Side-chain edits in a minibinder against an actinomycete FHA domain-containing protein

The binder covers a surface of strands and adjoining loops on an FHA domain-containing protein from Actinomycetes. The strands present hydrophobic side chains and accessible backbone groups, and the loops carry several aspartates. Every structure and binding outcome here comes from computation, not experiment.

Target sequence: MTEHDGRQPGRDGESTQSWGDDYRAQLASMLSGTTPEDREAVASLPSGSAILVVRRGPNVGARFLLDQDSTIAGRHPDADIFLDDVTVSRRHAEFARSGTTFELRDLGSLNGTYHNGERVEQAVLHDGAEVQVGKFRLTFYRSRLDLEPRQ

Starting binder sequence: SELEEERREIERLIDAAIEQLPESLRARAREFVRRGDDAGELYEAIDELDGRERMEARQILKRIERRRRELRARQ

Predicted structure:
């Protein structure tokens, strides 16, 4: 007795999701690396704010709020984000906000600034982007209020 | 008034930031906000913290200092 194929392939939904699959995978990767405390911190961000979380390097788990138009990361004590490691230039990188969008800018650092594994002079930061400043590898998260709606 | 609403919002942001500091530093941070002296003793106390907590607390204090300046500019 052969089993009758009861499939009813009348829908095209499965074939249209390749770009959505990339987005889902990116989102899942971002969430899989966060603690409950990280998720709560991100969820509570007001519009126009963002957070950086150290994922590798010194002091894993450190969190830094981005809540102004220019936030300087560096080894200088006056830096807004003080990254106390010899691999970090005194004024290494800037997180520049315009509206609710953030741009990463290298400030002439010795070791370079990296965005998703690539050395950059500047790059727009999307939610979940990886940033490297010296030995510090950080993940950038935007306020949930500023994420683009589906569709 | 609009100015009073702005001041209240800044005060709420300062209070929230203070609550993110280690418990041992909160009273001193509130006194700094009230009196307006320089934050040097707070920075010294923060520099005694362990790495992650120190890095976070330094940024928190810088945010408090900025917000305090904003508050005073709106009197």
């Amino acid at each position: 007795m052969t089993e009758h194929d009861g499939r009813q392939p009348g829908r095209d939904g499965e074939s249209t999701q390749s770009w959505g699959d990339d987005y889902r995978a990116q989102l899942a990767s971002m969430l899989s690396g966060t603690t409950p405390e990280d998720r709560e911190a991100v969820a509570s961000l007001p519009s126009g704010s963002a957070i950086l979380v150290v994922r590798r390097g010194p002091n894993v788990g450190a969190r830094f709020l981005l809540d102004q138009d220019s936030t300087i990361a560096g080894r200088h004590p006056d830096a807004d984000i003080f990254l106390d490691d010899v691999t970090v230039s005194r004024r290494h990188a800037e997180f520049a906000r315009s509206g609710t969008t953030f741009e990463l800018r290298d400030l002439g650092s010795l070791n370079g600034t990296y965005h998703n594994g690539e050395r950059v002079e500047q790059a727009v930061l999307h939610d979940g982007a990886e940033v490297q400043v010296g030995k510090f590898r950080l993940t950038f998260y935007r306020s949930r209020l500023d994420l683009e709606p589906r569709q | 008034s609009e100015l009073e609403e702005e001041r209240r919002e800044i005060e709420r942001l300062i209070d929230a930031a203070i609550e993110q500091l280690p418990e041992s530093l909160r009273a001193r941070a509130r006194e700094f906000v009230r009196r307006g002296d320089d934050a040097g003793e707070l920075y010294e106390a923060i520099d005694e913290l362990d790495g992650r907590e120190r890095m976070e607390a330094r940024q928190i204090l810088k945010r408090i200092e900025r917000r305090r300046r904003e508050l005073r500019a709106r009197q």

The 75-residue binder meets this surface with helix 4, where edited residues lie unless stated otherwise. Each candidate is made from, and compared with, the best design so far, called the template.

Candidate 1. M55A shortens a methionine that rests against target Asn59, Phe64 and Phe136. For this edit, predicted binding is higher, and the candidate becomes the template. Ala55 touches only target Phe64. Lost contacts do not explain a gain, but a small, helix-favoring residue may let the helix settle more comfortably.

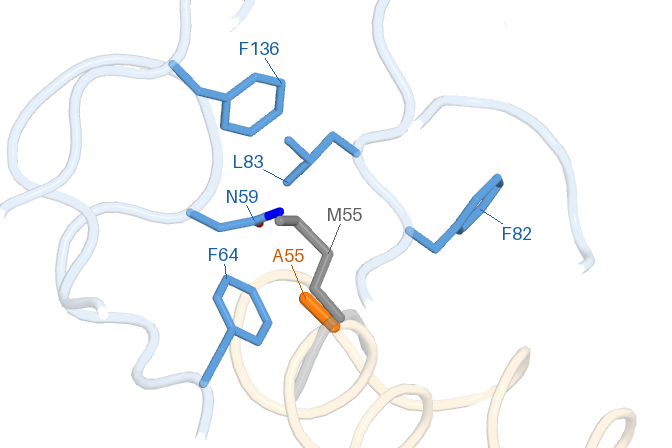
M55A near target Asn59, Phe64 and Phe136, with the old side chain gray, the new one orange and target residues blue. Here and below, any dashes link polar atoms that lie close in one sampled model; the text goes by what most predictions agree on, which may be fewer bonds.

Candidate 2. R52Q replaces an arginine that hydrogen-bonds through its backbone to target Asn59, lies over target Gly61 and Ala62, and approaches the like-charged target Arg63. With this edit, affinity is expected to decrease, so the template stands. Gln52 keeps the packing but loses the hydrogen bond, which may outweigh any relief of repulsion.

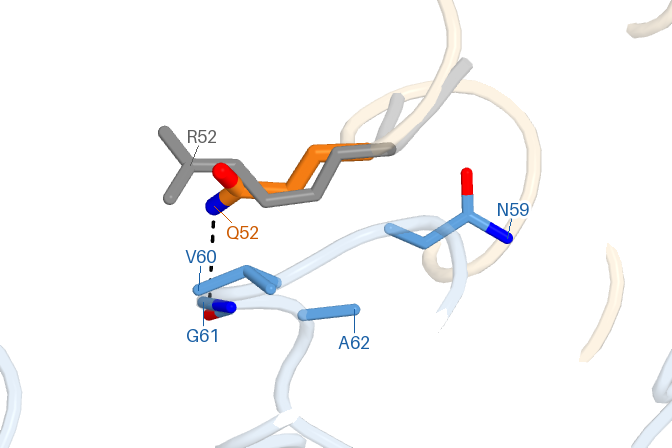
R52Q beside target Asn59, Gly61 and Ala62.

Candidate 3. D50P alters a loop residue with no lasting target contact. Relative to the template, it yields a roughly equivalent predicted binder and is not kept. Pro50 likewise makes no lasting contact, and the loop appears to tolerate its rigidity here.

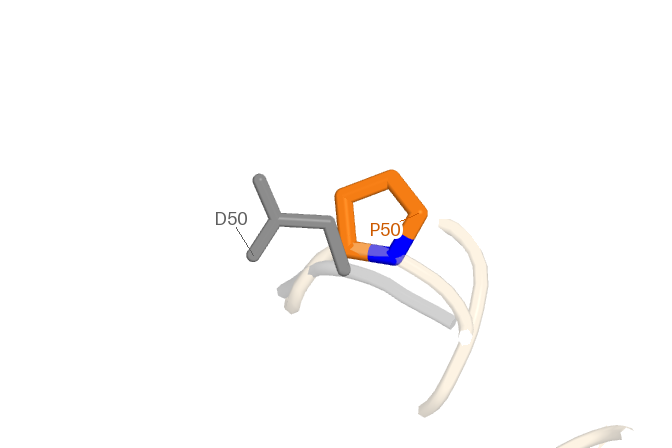
D50P, with no target residue near enough to draw.

Candidate 4. E56D+R58V+Q59R changes three residues that hydrogen-bond to the target backbone, at Arg63, Pro77 and Leu65 respectively, and together touch target Ala62, Phe64, Ile81 and Phe82. The combination seems to hurt predicted binding greatly and is dropped. No reliable binding arrangement emerges. Disrupted backbone recognition is plausible, although no single edit can be blamed.

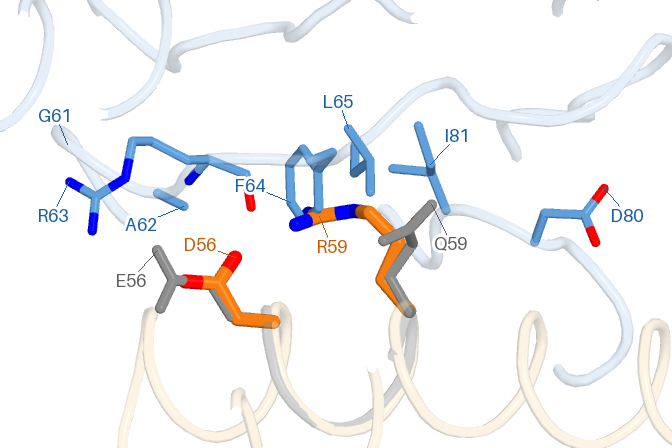
Q59R and E56D laid onto the template's pose, near target Ala62, Arg63, Phe64 and Leu65.

Candidate 5. R52N+A55P+K62M replaces the arginine over target Asn59, Gly61 and Ala62, the alanine on target Phe64, and a lysine bonded to target Pro77 and Asp78. For these edits, modelled binding is far lower, and the template stays. Binder Asn52 touches only target Asn59, Pro55 remains on Phe64, and Met62 disengages. The binder shifts, bringing helix 1 against target Ala41 and Pro46 while its own Arg58, Arg63 and Arg66 lose contacts. Helix distortion by proline and the lost charge pair could both contribute.

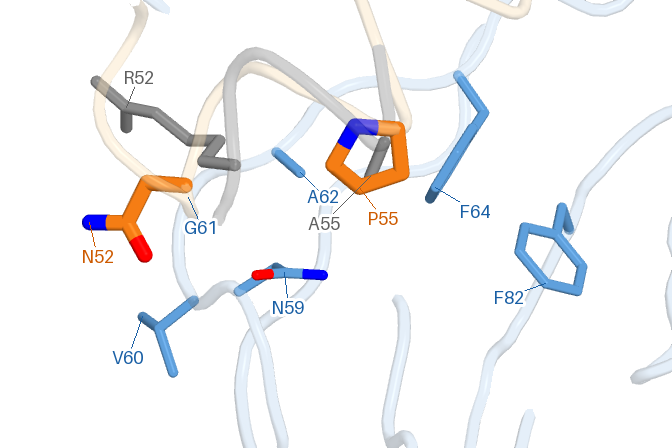
R52N and A55P near target Asn59, Ala62 and Phe64.

Candidate 6. I46V+E53D+A55Q alters Ile46 in helix 3 and Glu53, neither in regular target contact, plus the alanine on target Phe64. With these edits, computed affinity decreases sharply, and none is kept. The binder cannot be placed with certainty. Glutamine may crowd position 55, or the other edits may weaken the binder's fold.

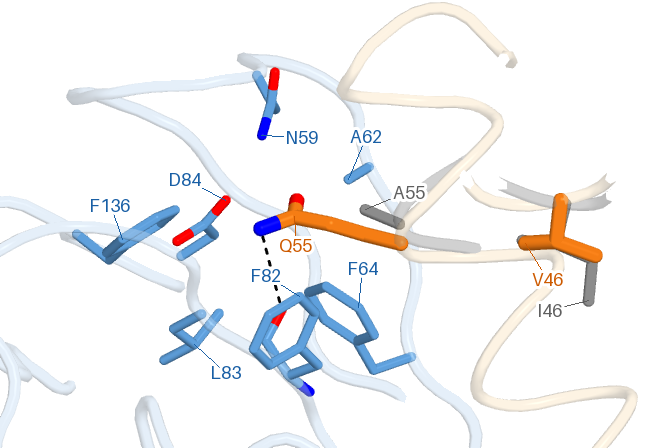
A55Q and I46V, with target Asn59, Phe64, Phe82 and Phe136.

Candidate 7. Q59I replaces a glutamine that lies against target Phe64 and Ile81 and hydrogen-bonds to the backbone of target Leu65. Relative to the template, this makes a much poorer predicted binder, which is discarded. No dependable complex is obtained. Isoleucine's side chain cannot supply the hydrogen bond, and its branching near the backbone may fit badly.

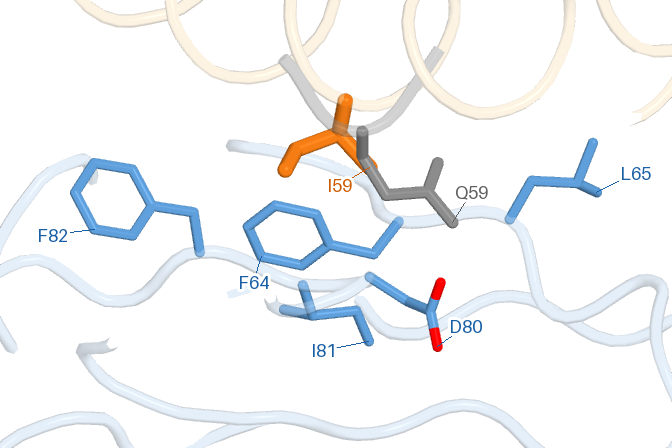
Q59I beside target Phe64, Leu65 and Ile81.

Candidate 8. G51S+Q59M+R63K changes a glycine that grazes target Asn59, the same glutamine, and an arginine that touches target Leu65 and pairs with Asp67. The set seems to hurt modelled binding and is not adopted. Ser51 bonds to the target Pro58 backbone, and Lys63 bonds to target Leu65 while keeping the salt bridge. Met59 retains packing without its hydrogen bond, and binder Arg52, Arg66 and Arg67 lose contacts. These losses probably outweigh the additions.

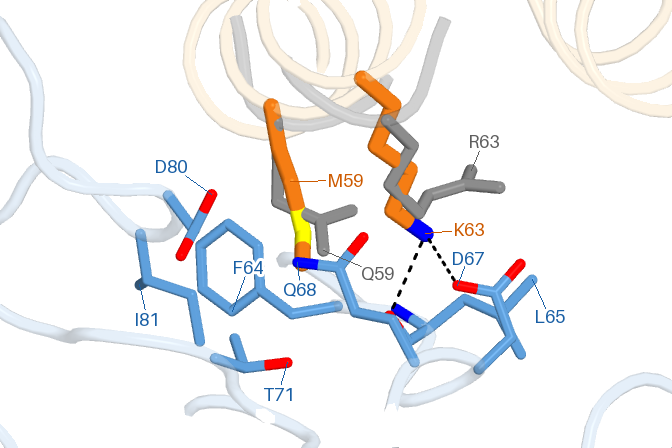
Q59M and R63K near target Phe64, Leu65, Asp67 and Ile81.

Candidate 9. R7I+F32Y+Q59H changes two residues outside the interface, in helices 1 and 2, and the glutamine contacting target Phe64, Leu65 and Ile81. For this combination, predicted binding is higher, and all three edits enter the template. His59 preserves the packing and bonds to the backbones of both target Leu65 and Asp80, while binder Arg66 gains a bond to the target Ser70 backbone. Bridging by the histidine ring is a likely cause, though the other edits may contribute.

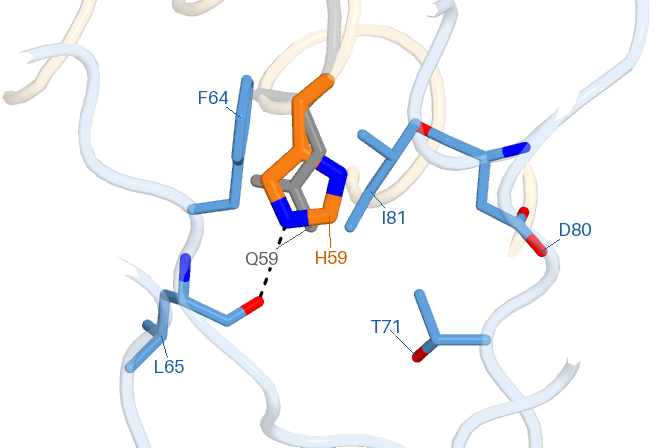
Q59H among target Phe64, Leu65, Asp80 and Ile81.

Candidate 10. G51L+K62Y+R67Y replaces the glycine near target Asn59 and two residues that form salt bridges, Lys62 with target Asp78 and Arg67 with target Asp67. With these edits, affinity is expected to fall steeply, leaving the template unchanged. The binder finds no well-defined position, perhaps because it loses positive charges facing acidic loops while gaining bulk.

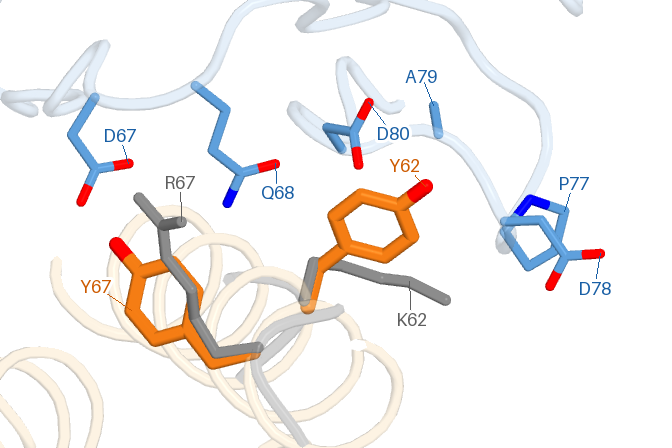
K62Y and R67Y laid onto the template's pose, near target Asp67, Asp78 and Asp80.

Candidate 11. G51Q+R66H+R67Y again changes Gly51 and Arg67, now with Arg66, which hydrogen-bonds to target Gln68 and Ser70 and pairs with Asp80. Against the template, the result is a far poorer predicted binder and is set aside. Its placement is uncertain. Histidine and tyrosine probably cannot replace the charge and flexible reach of the arginines.

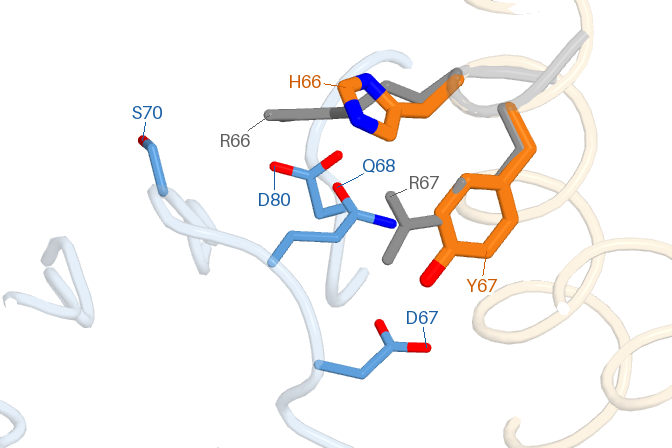
R67Y and R66H laid onto the template's pose, near target Asp67, Gln68, Ser70 and Asp80.

Candidate 12. R52K+R63K+R66H replaces arginines that engage target Asn59, Asp67 and Asp80, respectively, and neighboring residues. Together the edits seem to hurt computed binding severely, and the template is retained. No trustworthy complex results. Both lysines conserve charge, so R66H is a reasonable but unproven suspect.

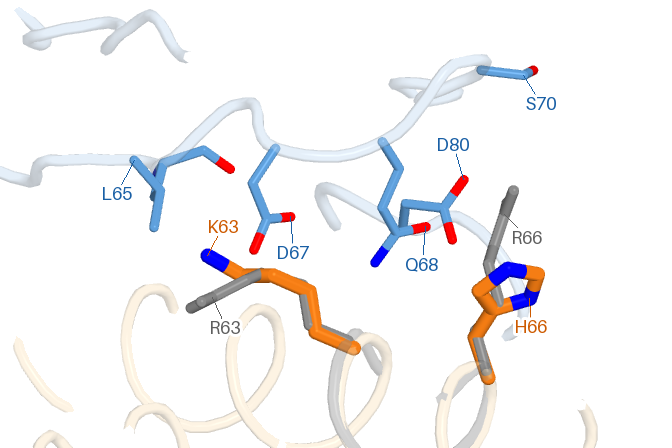
R66H and R63K laid onto the template's pose, near target Leu65, Asp67, Gln68 and Asp80.

Candidate 13. A16E+R58H+H59N changes a noncontacting alanine in helix 1, the arginine on target Pro77 and Phe82, and the histidine bridging target Leu65 and Asp80. For this set, predicted binding is lower, and the template stands. His58 bonds to the target backbone at Pro77 and Ala79, and binder Arg54 pairs with target Asp84. Binder Asn59 keeps the bridge but loses target Ile81, and binder Arg66 loses target Ser70. The smaller residue at 59 may fill its site less well.

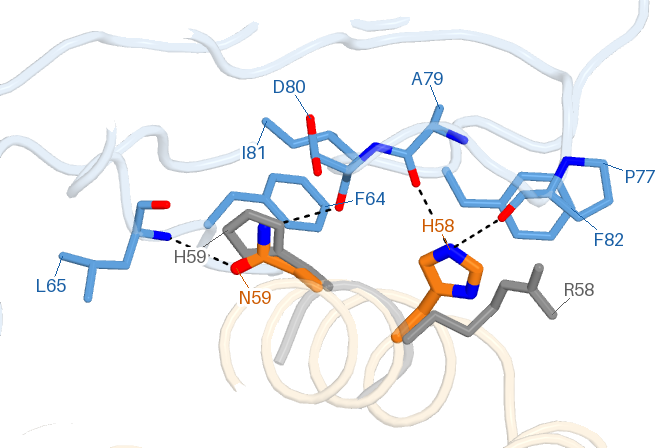
H59N and R58H near target Pro77, Ala79, Ile81 and Phe82.

Candidate 14. R66M alone replaces the arginine linking target Gln68, Ser70 and Asp80. With this edit, modelled affinity decreases greatly, so arginine stays. Met66 makes no persistent contact. Methionine is also long and flexible, which suggests that charge and hydrogen bonding are what matter here.

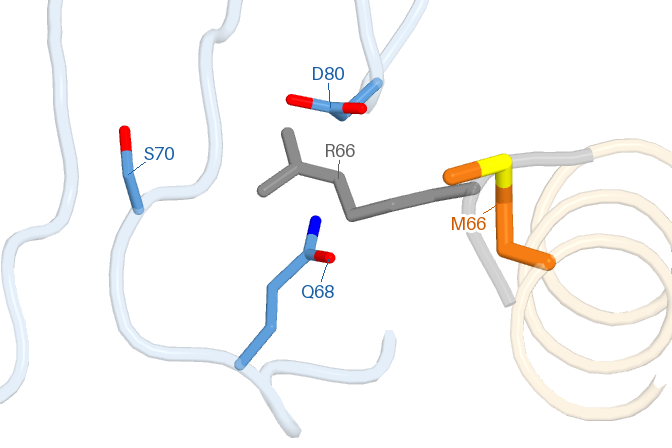
R66M beside target Gln68, Ser70 and Asp80.

Candidate 15. A55H+R58L+H59M changes the alanine on target Phe64 and the residues bonded to the target backbone at Pro77, Leu65 and Asp80. Relative to the template, it gives a much poorer predicted binder and is dropped. No convincing arrangement is found. Crowding at 55 and lost hydrogen bonds at 58 and 59 are possible causes.

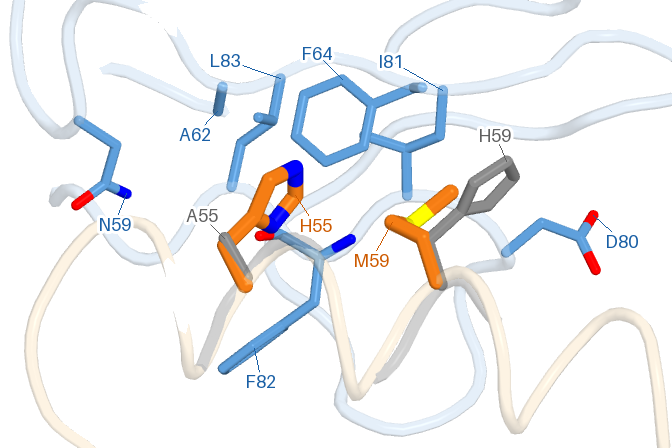
H59M and A55H laid onto the template's pose, near target Phe64, Asp80 and Ile81.

Candidate 16. D50P+R58H+H59N joins the noncontacting loop edit to replacement of the arginine on target Pro77 and Phe82 and the histidine on target Phe64 and Ile81. The combination seems to hurt predicted binding badly and is not kept. The new residues at 58 and 59 behave as in candidate 13, and binder Arg66 again loses target Ser70, but the salt bridge to target Asp84 is not gained. The contacts do not clearly explain the larger drop, given that D50P alone appears neutral.

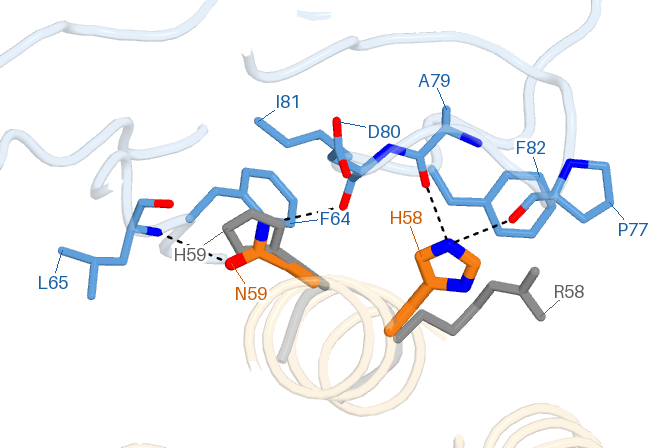
H59N and R58H with target Leu65, Pro77, Ala79 and Asp80.

Candidate 17. Q20A+R52K+R58H changes a helix 1 glutamine that brushes target Leu65, the arginine near target Asn59 and Arg63, and the arginine on target Pro77 and Phe82. For these edits, predicted binding is higher, and all are carried forward. Ala20 has no stable contact. Lys52 keeps the backbone bond to target Asn59 and adds packing there, without the close approach to target Arg63. His58 bonds to target Pro77 and Ala79 and rests on Pro77 and Phe82, while binder Arg54 pairs with target Asp84. Less repulsion and extra bonding may both help, though no edit is isolated. The result suggests that H59N, rather than R58H, is a liability in candidates 13 and 16.

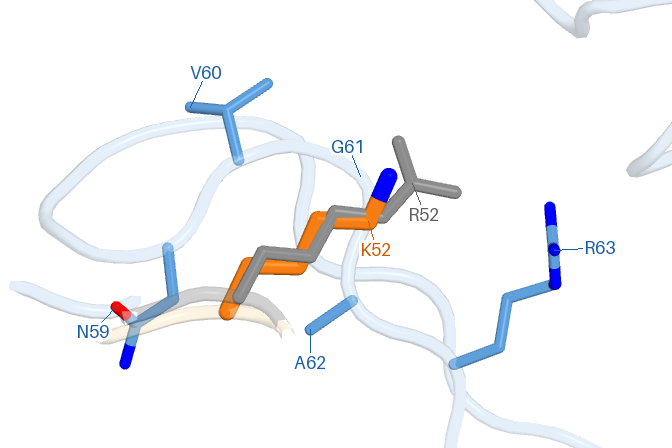
R52K beside target Asn59, Gly61, Ala62 and Arg63.

Candidate 17 is the best design overall, carrying R7I+Q20A+F32Y+R52K+M55A+R58H+Q59H. Its interface is modelled with confidence, and it is predicted to bind far better than the start.

Final binder sequence: SELEEEIREIERLIDAAIEALPESLRARAREYVRRGDDAGELYEAIDELDGKERAEAHHILKRIERRRRELRARQ

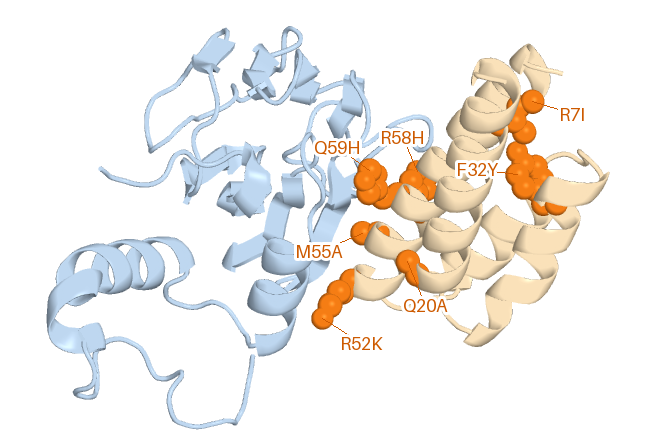
The final complex, with the target pale blue, the binder pale orange and side chains that differ from the start as orange spheres.

The predictions favor a helix that combines hydrogen bonds to the target backbone with close packing. At binder position 59 they favor histidine, which bridges target Leu65 and Asp80 while covering Phe64 and Ile81. Alanine suits position 55, opposite target Phe64. Histidine at 58 and lysine at 52 fit their sites, although their support comes from a combined edit, and Glu56 keeps its bond to the target Arg63 backbone.

Around this center, the predictions favor positive side chains facing the target's aspartates: binder Arg54, Lys62, Arg63, Arg67 and, with the most direct evidence, Arg66. They argue against neutralizing position 66, placing aliphatic residues at 59, or using glutamine or asparagine at 52. Less directly, they also disfavor asparagine at 59, proline or bulky residues at 55, and loss of charge at 62 and 67.